The starting design is a 76-residue minibinder that sits along an exposed strand of its target, the endoribonuclease YbeY from Desulforamulus reducens. All structures and outcomes here are computed, with binding predicted from a model's assessment of the interface rather than measured.

Target: MAVLVNNLQEEISVEENLLKLVESVVKVSLESEGYSPDAEVGLIFVDDNYIRSLNAEYRGIDKATDVLSFALNEGEEMPEEEEAEDLLGDIVISLPTAQRQAAEYGHSFNREVAYLTAHGSLHLLGYDHMTEEDRQVMRQKEEGILERLGINR

Starting binder: MRLTAREAFELAREAARVDNLPDFDDEEAILERARRNPDRPTVLARREEPDATTYLVAVPYGPGRFRFYELRIYAR

Co-folded model of the target and the binder:
């Protein structure tokens, strides 16, 4: 299995259907962009304090956020003879923040976590949102991923 | 040698703690830093953006030869 899910928080119950959902989101995200579904992705559920500490430690910003994505990208072309599995990176989601955002946006908790997972997956694949055009591309792809999985408001 | 995600995260964690890293535009400082560490993966530079932080990592694979990786940490 290319998706490794680790739950490091106890505030929000993590049901089996959520785990299956996020695994499907990662796989669809990878497949829609032409990547092997066997590429390695880590998905980590945390609380606000944990993600705040990560944000401070790695970015110097002492604030919680909904998601942190750790994307590892090569700066050079690599030969096809590489034997190691491609390592895309990790997606860290604060489930308490996702729950609050789901309520604020008027959709289910599972829908919010799926959205953040798709968002993080696209970052691992090299998409960003530094310009308005880039933001529109990412949003469109996120919506397409969720629609393919039948995840609507 | 391919860099693993775990190795990349540890390198970035250490770099964030101890070094004043050059910006991506300071090519001479970046090259000097790479040359000082010819035998091991090393974080060479850091770039701050409003919603992302990027680390440049060099992995040596021969005399004077390096593979370069970007570790990007996105918030949101």
């Amino acid at each position: 299995m290319a998706v490794l899910v680790n739950n490091l928080q106890e505030e929000i119950s993590v049901e089996e259907n959520l785990l299956k959902l996020v695994e499907s989101v990662v796989k669809v995200s990878l497949e829609s962009e032409g990547y092997s579904p066997d590429a390695e992705v880590g998905l980590i559920f945390v609380d606000d304090n944990y993600i705040r500490s990560l944000n401070a430690e790695y970015r110097g910003i002492d604030k919680a956020t909904d998601v942190l994505s750790f994307a590892l990208n090569e700066g050079e072309e690599m030969p096809e003879e590489e034997e190691a599995e491609d390592l895309l990176g990790d997606i860290v989601i604060s489930l308490p923040t996702a729950q609050r955002q789901a309520a604020e946006y008027g959709h289910s908790f599972n829908r919010e976590v799926a959205y953040l997972t798709a968002h993080g997956s696209l970052h691992l694949l090299g998409y960003d949102h530094m310009t308005e055009e880039d933001r529109q591309v990412m949003r469109q792809k996120e919506e397409g991923i969720l629609e393919r999985l039948g995840i609507n408001r | 040698m391919r860099l693993t995600a775990r190795e990349a995260f540890e390198l970035a964690r250490e770099a964030a703690r101890v070094d004043n890293l050059p910006d991506f535009d300071d090519e001479e400082a970046i090259l000097e830093r790479a040359r000082r560490n010819p035998d091991r993966p090393t974080v060479l530079a850091r770039r701050e953006e409003p919603d992302a932080t990027t680390y440049l990592v060099a992995v040596p694979y021969g005399p004077g030869r390096f593979r370069f990786y970007e570790l990007r940490i996105y918030a949101r």

The binder's third strand pairs backbone to backbone with the target between Val67 and Gly75. Its first helix rests on target Glu57, Tyr58, Phe70 and Leu72, while its second strand reaches target Tyr58 and Arg59. Each mutant is made from the reference, the best design so far, and compared with it.

## Mutant 1

Problem: What do Arg67 to Lys and Tyr74 to Phe do together in the binder's third strand?

Solution: Computed binding is about unchanged, and neither is kept. Lys67 only grazes target Met78, where arginine packed. Phe74 retains the packing on target Ser69, His123 and Asp128 and adds Met130, suggesting that the hydroxyl is dispensable.

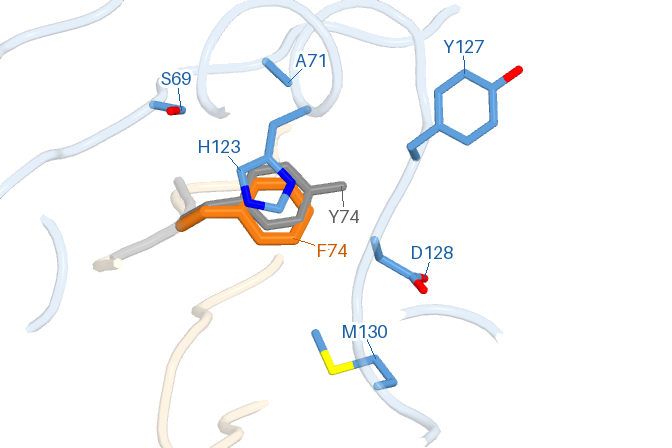
Tyr74 to Phe near target Ser69, His123 and Met130, with the old side chain gray, the new one orange and target residues blue. In every panel, a dashed line is a polar contact in that particular model; the text counts only contacts that most of the models share.

## Mutant 2

Problem: How does binder Tyr74 to Ala fare?

Solution: It is predicted to be severely damaging. The model cannot place this mutant reliably, so its contacts are unknown. Since phenylalanine was tolerated, the likely loss is the ring that lay against target Ser69, His123 and Asp128.

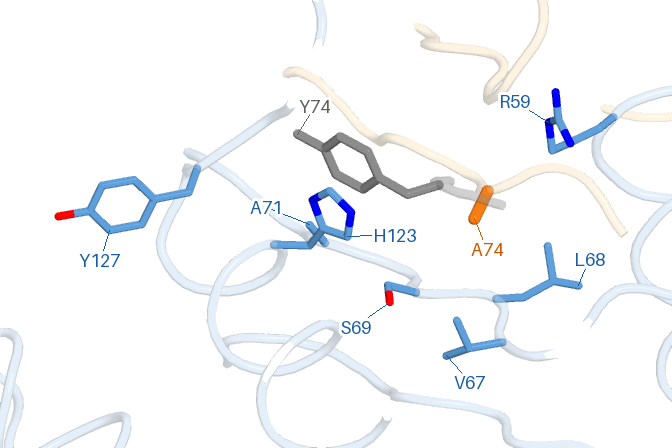
Tyr74 to Ala, laid onto the earlier pose, near target Ser69, His123 and Tyr127.

## Mutant 3

Problem: What follows from Leu3 to Val in the binder's opening loop?

Solution: The substitution is predicted to be tolerated, but is not kept. Leucine only brushed target Leu72, and the shorter valine has no lasting contact, so this position seems peripheral.

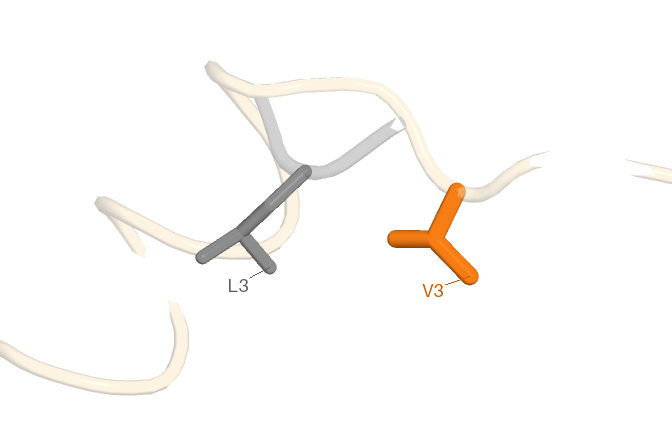
Leu3 to Val, with the old binder laid onto the new pose and no target residue close enough to draw.

## Mutant 4

Problem: How do Ala5 to Leu and Arg13 to Leu affect the binder's first helix?

Solution: Predicted affinity is higher, and this mutant becomes the reference. Position 5 trades packing on target Leu87 for Leu72 and Gly89. Leu13 still lies on target Glu57 and Tyr58, but gives up the salt bridge to Glu57. Added nonpolar burial may explain the gain, though neither substitution can be credited alone.

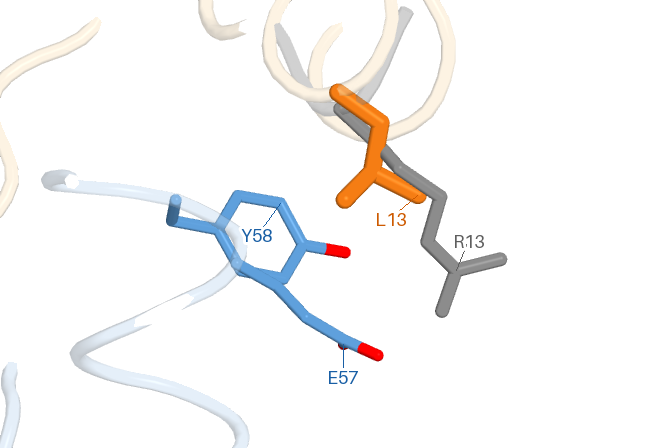
Arg13 to Leu beside target Glu57 and Tyr58.

## Mutant 5

Problem: What happens with Tyr69 to Met and Ile73 to Leu in the binder's third strand?

Solution: Computed binding goes down sharply. Met69 keeps target Leu72 and Glu74, while Leu73 keeps target Tyr58, Arg59 and Phe70 and adds Leu68. The contacts do not explain the drop, and either substitution could be responsible.

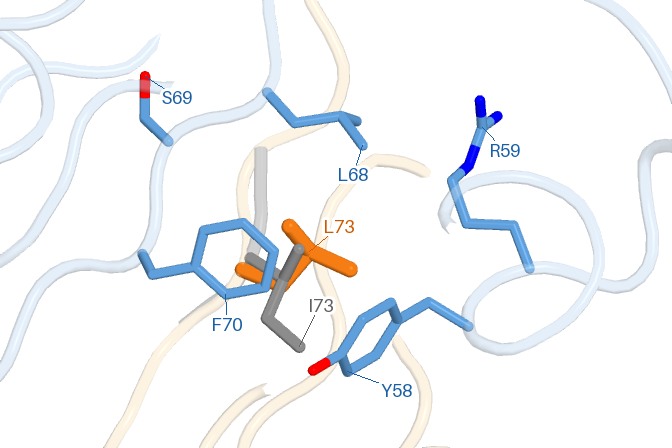
Ile73 to Leu among target Tyr58, Arg59, Leu68 and Phe70.

## Mutant 6

Problem: How does the binder respond to Ala12 to Tyr in its first helix with Tyr61 to Asn in its second strand?

Solution: The predicted effect is strongly negative. Tyr12 keeps alanine's packing on target Tyr58, adding a backbone hydrogen bond to it and contact with Phe70. Asn61 loses a faint contact with target Pro79, and binder Thr53 loses its hydrogen bond to target Arg59. The large ring may crowd the interface, but the two substitutions are not separated.

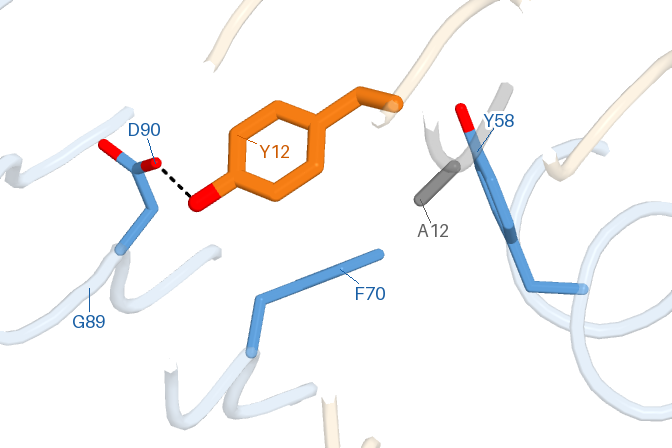
Ala12 to Tyr, with the old binder laid onto the new pose, near target Tyr58 and Phe70.

## Mutant 7

Problem: What comes of Arg72 to Tyr with Ile73 to Pro in the binder's third strand?

Solution: This mutant scores far below the reference in the model, with no trustworthy pose. Previously, Arg72 paired with the backbone of target Ala71 and formed a salt bridge with Asp128, while Ile73 packed on target Tyr58, Arg59 and Phe70. Proline lacks a backbone NH and could distort the strand, though the tyrosine may contribute too.

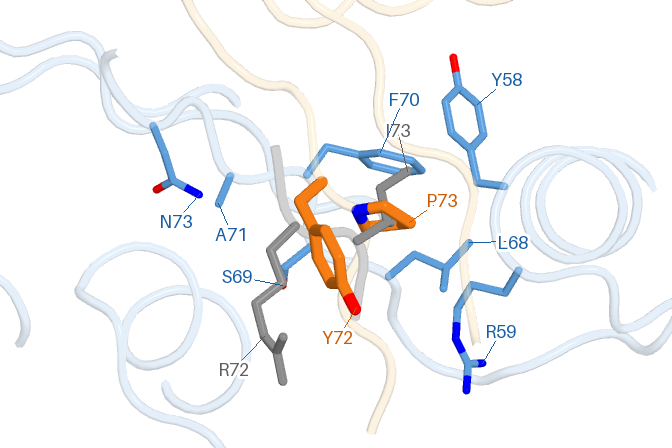
Arg72 to Tyr and Ile73 to Pro near target Tyr58, Arg59, Phe70 and Ala71.

## Mutant 8

Problem: What is the effect of Tyr55 to Ile in the binder's second strand?

Solution: Predicted affinity is much lower. Tyrosine hydrogen-bonded to the backbone of target Tyr58, whereas isoleucine has no hydroxyl and makes no stable contact. Binder Thr53 and Ile73 also stop packing on target Arg59, so Tyr55 probably organizes this patch.

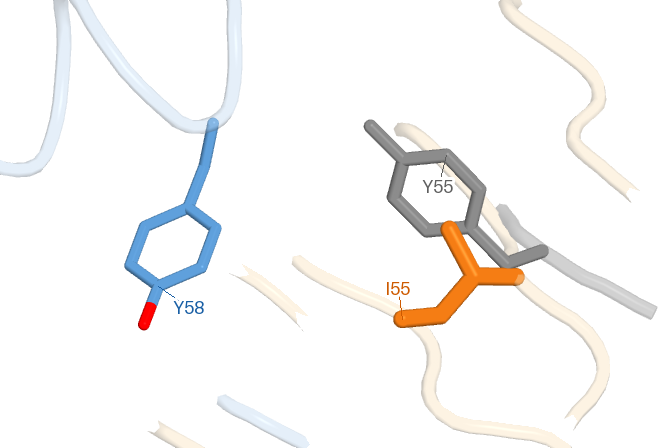
Tyr55 to Ile beside target Tyr58.

## Mutant 9

Problem: How does binder Ile73 to Thr compare?

Solution: Computed binding falls steeply. Threonine still touches target Tyr58 and Phe70 but loses Arg59, as does the hydrogen bond from binder Thr53. Though branched like isoleucine, it is probably too small and polar for this aromatic patch.

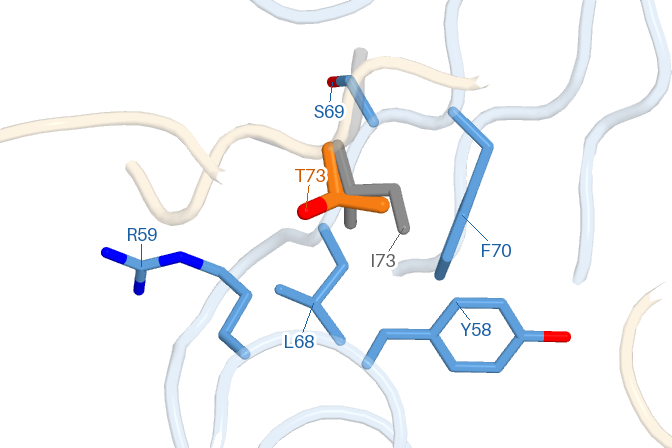
Ile73 to Thr among target Tyr58, Arg59 and Phe70.

## Mutant 10

Problem: What does Leu71 to Gln do in the binder's third strand?

Solution: It is predicted to be damaging. Leucine only skimmed target Ala71 and Leu72, while glutamine packs on target Phe70. Despite that contact, a polar amide may suit these nonpolar surroundings poorly.

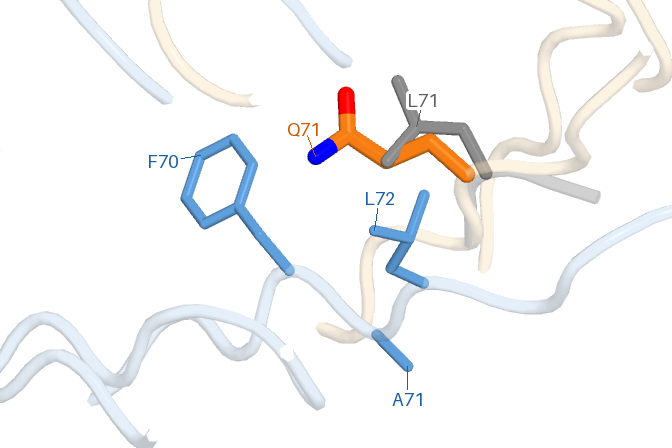
Leu71 to Gln near target Phe70, Ala71 and Leu72.

## Mutant 11

Problem: How does Leu13 to Phe fare in the binder's first helix?

Solution: Predicted affinity holds level, so leucine stays. The ring keeps target Tyr58 but loses Glu57, suggesting that either nonpolar side chain covers the tyrosine adequately.

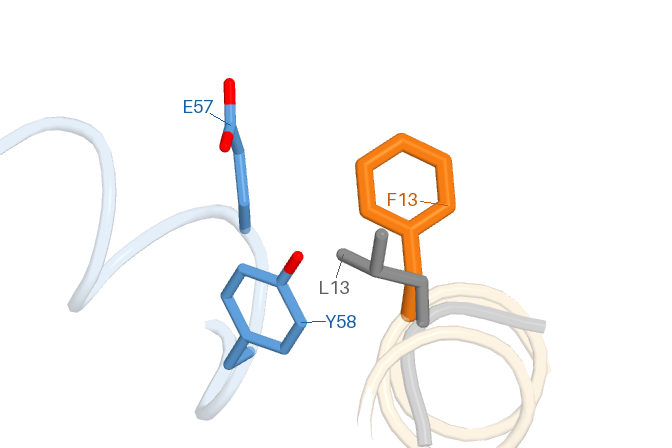
Leu13 to Phe beside target Glu57 and Tyr58.

## Mutant 12

Problem: What results from binder Leu71 to Ala?

Solution: Computed binding goes down. Alanine keeps the same faint contacts with target Ala71 and Leu72, but binder Ile73 loses target Tyr58. Taken with the glutamine result, this suggests that leucine's nonpolar bulk supports the neighboring packing.

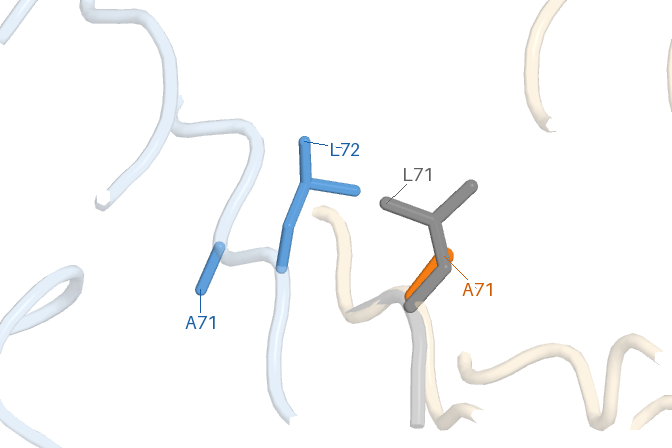
Leu71 to Ala near target Ala71 and Leu72.

## Mutant 13

Problem: What does binder Arg67 to Lys do on its own?

Solution: The predicted effect is neutral, and arginine stays. In this reference it packs on target Pro79, whereas lysine merely brushes target Glu74. Either positive side chain seems acceptable at this acidic edge.

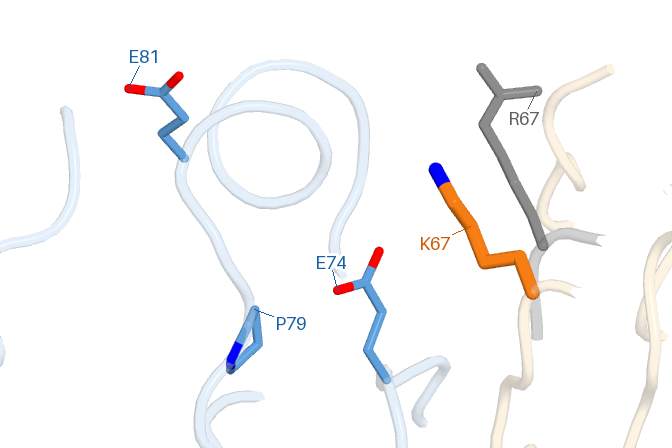
Arg67 to Lys near target Glu74, Pro79 and Glu81.

## Mutant 14

Problem: What follows from Phe9 to Met in the binder's first helix?

Solution: It is predicted to be highly advantageous and becomes the reference. Met9 keeps the packing on target Tyr58 and Phe70, and its backbone gains a hydrogen bond to Tyr58. Contact with target Asp90 passes to binder Leu5. The flexible methionine may let the helix settle better than a rigid ring does.

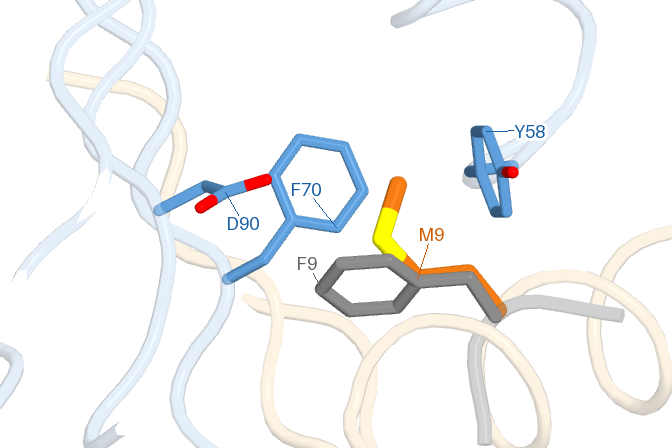
Phe9 to Met near target Tyr58, Phe70 and Asp90.

## Mutant 15

Problem: How does binder Tyr69 to Lys compare?

Solution: The predicted effect is negative. Lysine forms a salt bridge with target Glu74 but gives up the ring's packing on Leu72 and Glu74. Farther along, binder Arg76 loses its backbone hydrogen bonds to target His119 and His123. An exposed charge pair apparently cannot make up for these losses.

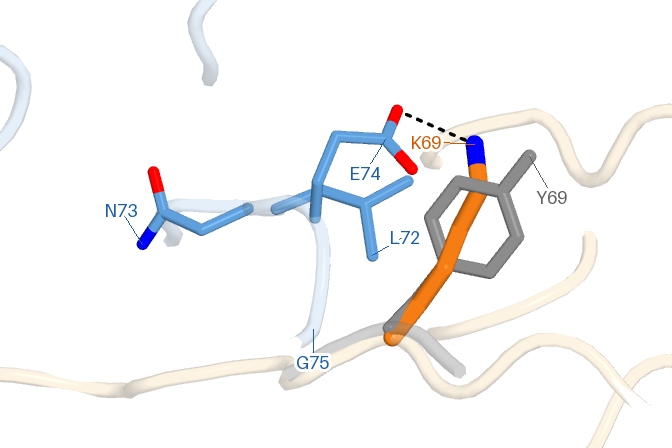
Tyr69 to Lys beside target Leu72 and Glu74.

## Mutant 16

Problem: What happens with Glu48 to Lys in the binder's first strand?

Solution: Computed binding barely moves, and glutamate stays. Both side chains only graze target Arg59, with lysine also brushing Gly60, probably too loosely for the charge reversal to matter.

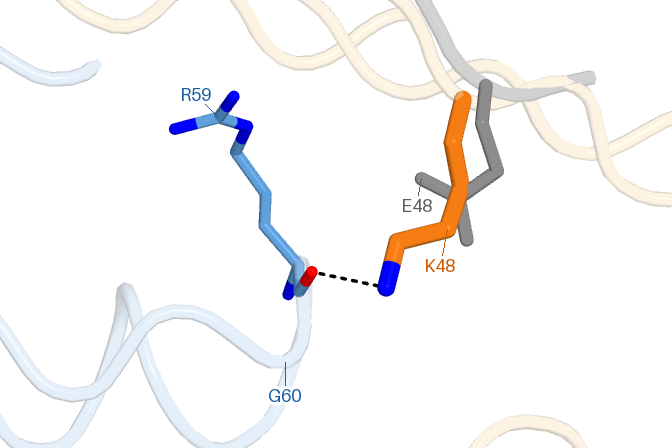
Glu48 to Lys near target Arg59 and Gly60.

## What the target wants

The best design is mutant 14, carrying Ala5 to Leu, Phe9 to Met and Arg13 to Leu. Its predicted affinity is far higher than the starting design's, and its interface is modelled with confidence.

Final binder: MRLTLREAMELALEAARVDNLPDFDDEEAILERARRNPDRPTVLARREEPDATTYLVAVPYGPGRFRFYELRIYAR

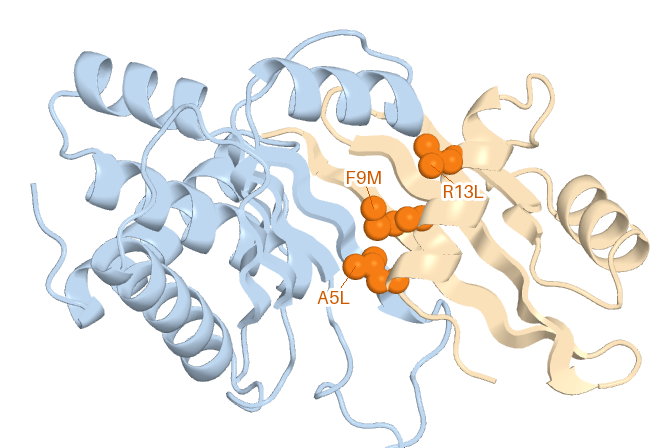
The final complex, with the target pale blue, the binder pale orange and side chains that differ from the start as orange spheres.

The predictions favor a binder that pairs its third strand with the target's backbone and covers target Tyr58, Phe70 and Leu72 with nonpolar side chains. In the binder's helix, they favor Met9, along with Leu5 and Leu13 as a pair, although phenylalanine also serves at 13.

On the binder's strands, they favor Tyr55 for its hydrogen bond to target Tyr58, Tyr69 over target Leu72, nonpolar bulk at Leu71, Ile73 against target Tyr58, Arg59 and Phe70, and an aromatic ring at 74 beside target His123. Binder positions 3, 48 and 67 tolerate the substitutions tried.

The predictions argue against shrinking binder positions 71 or 74, making 71 or 73 polar, replacing Tyr55 with isoleucine, or trading Tyr69's packing for a salt bridge. A bulky residue at 12 and proline at 73 also warrant caution, though each appears only alongside another substitution.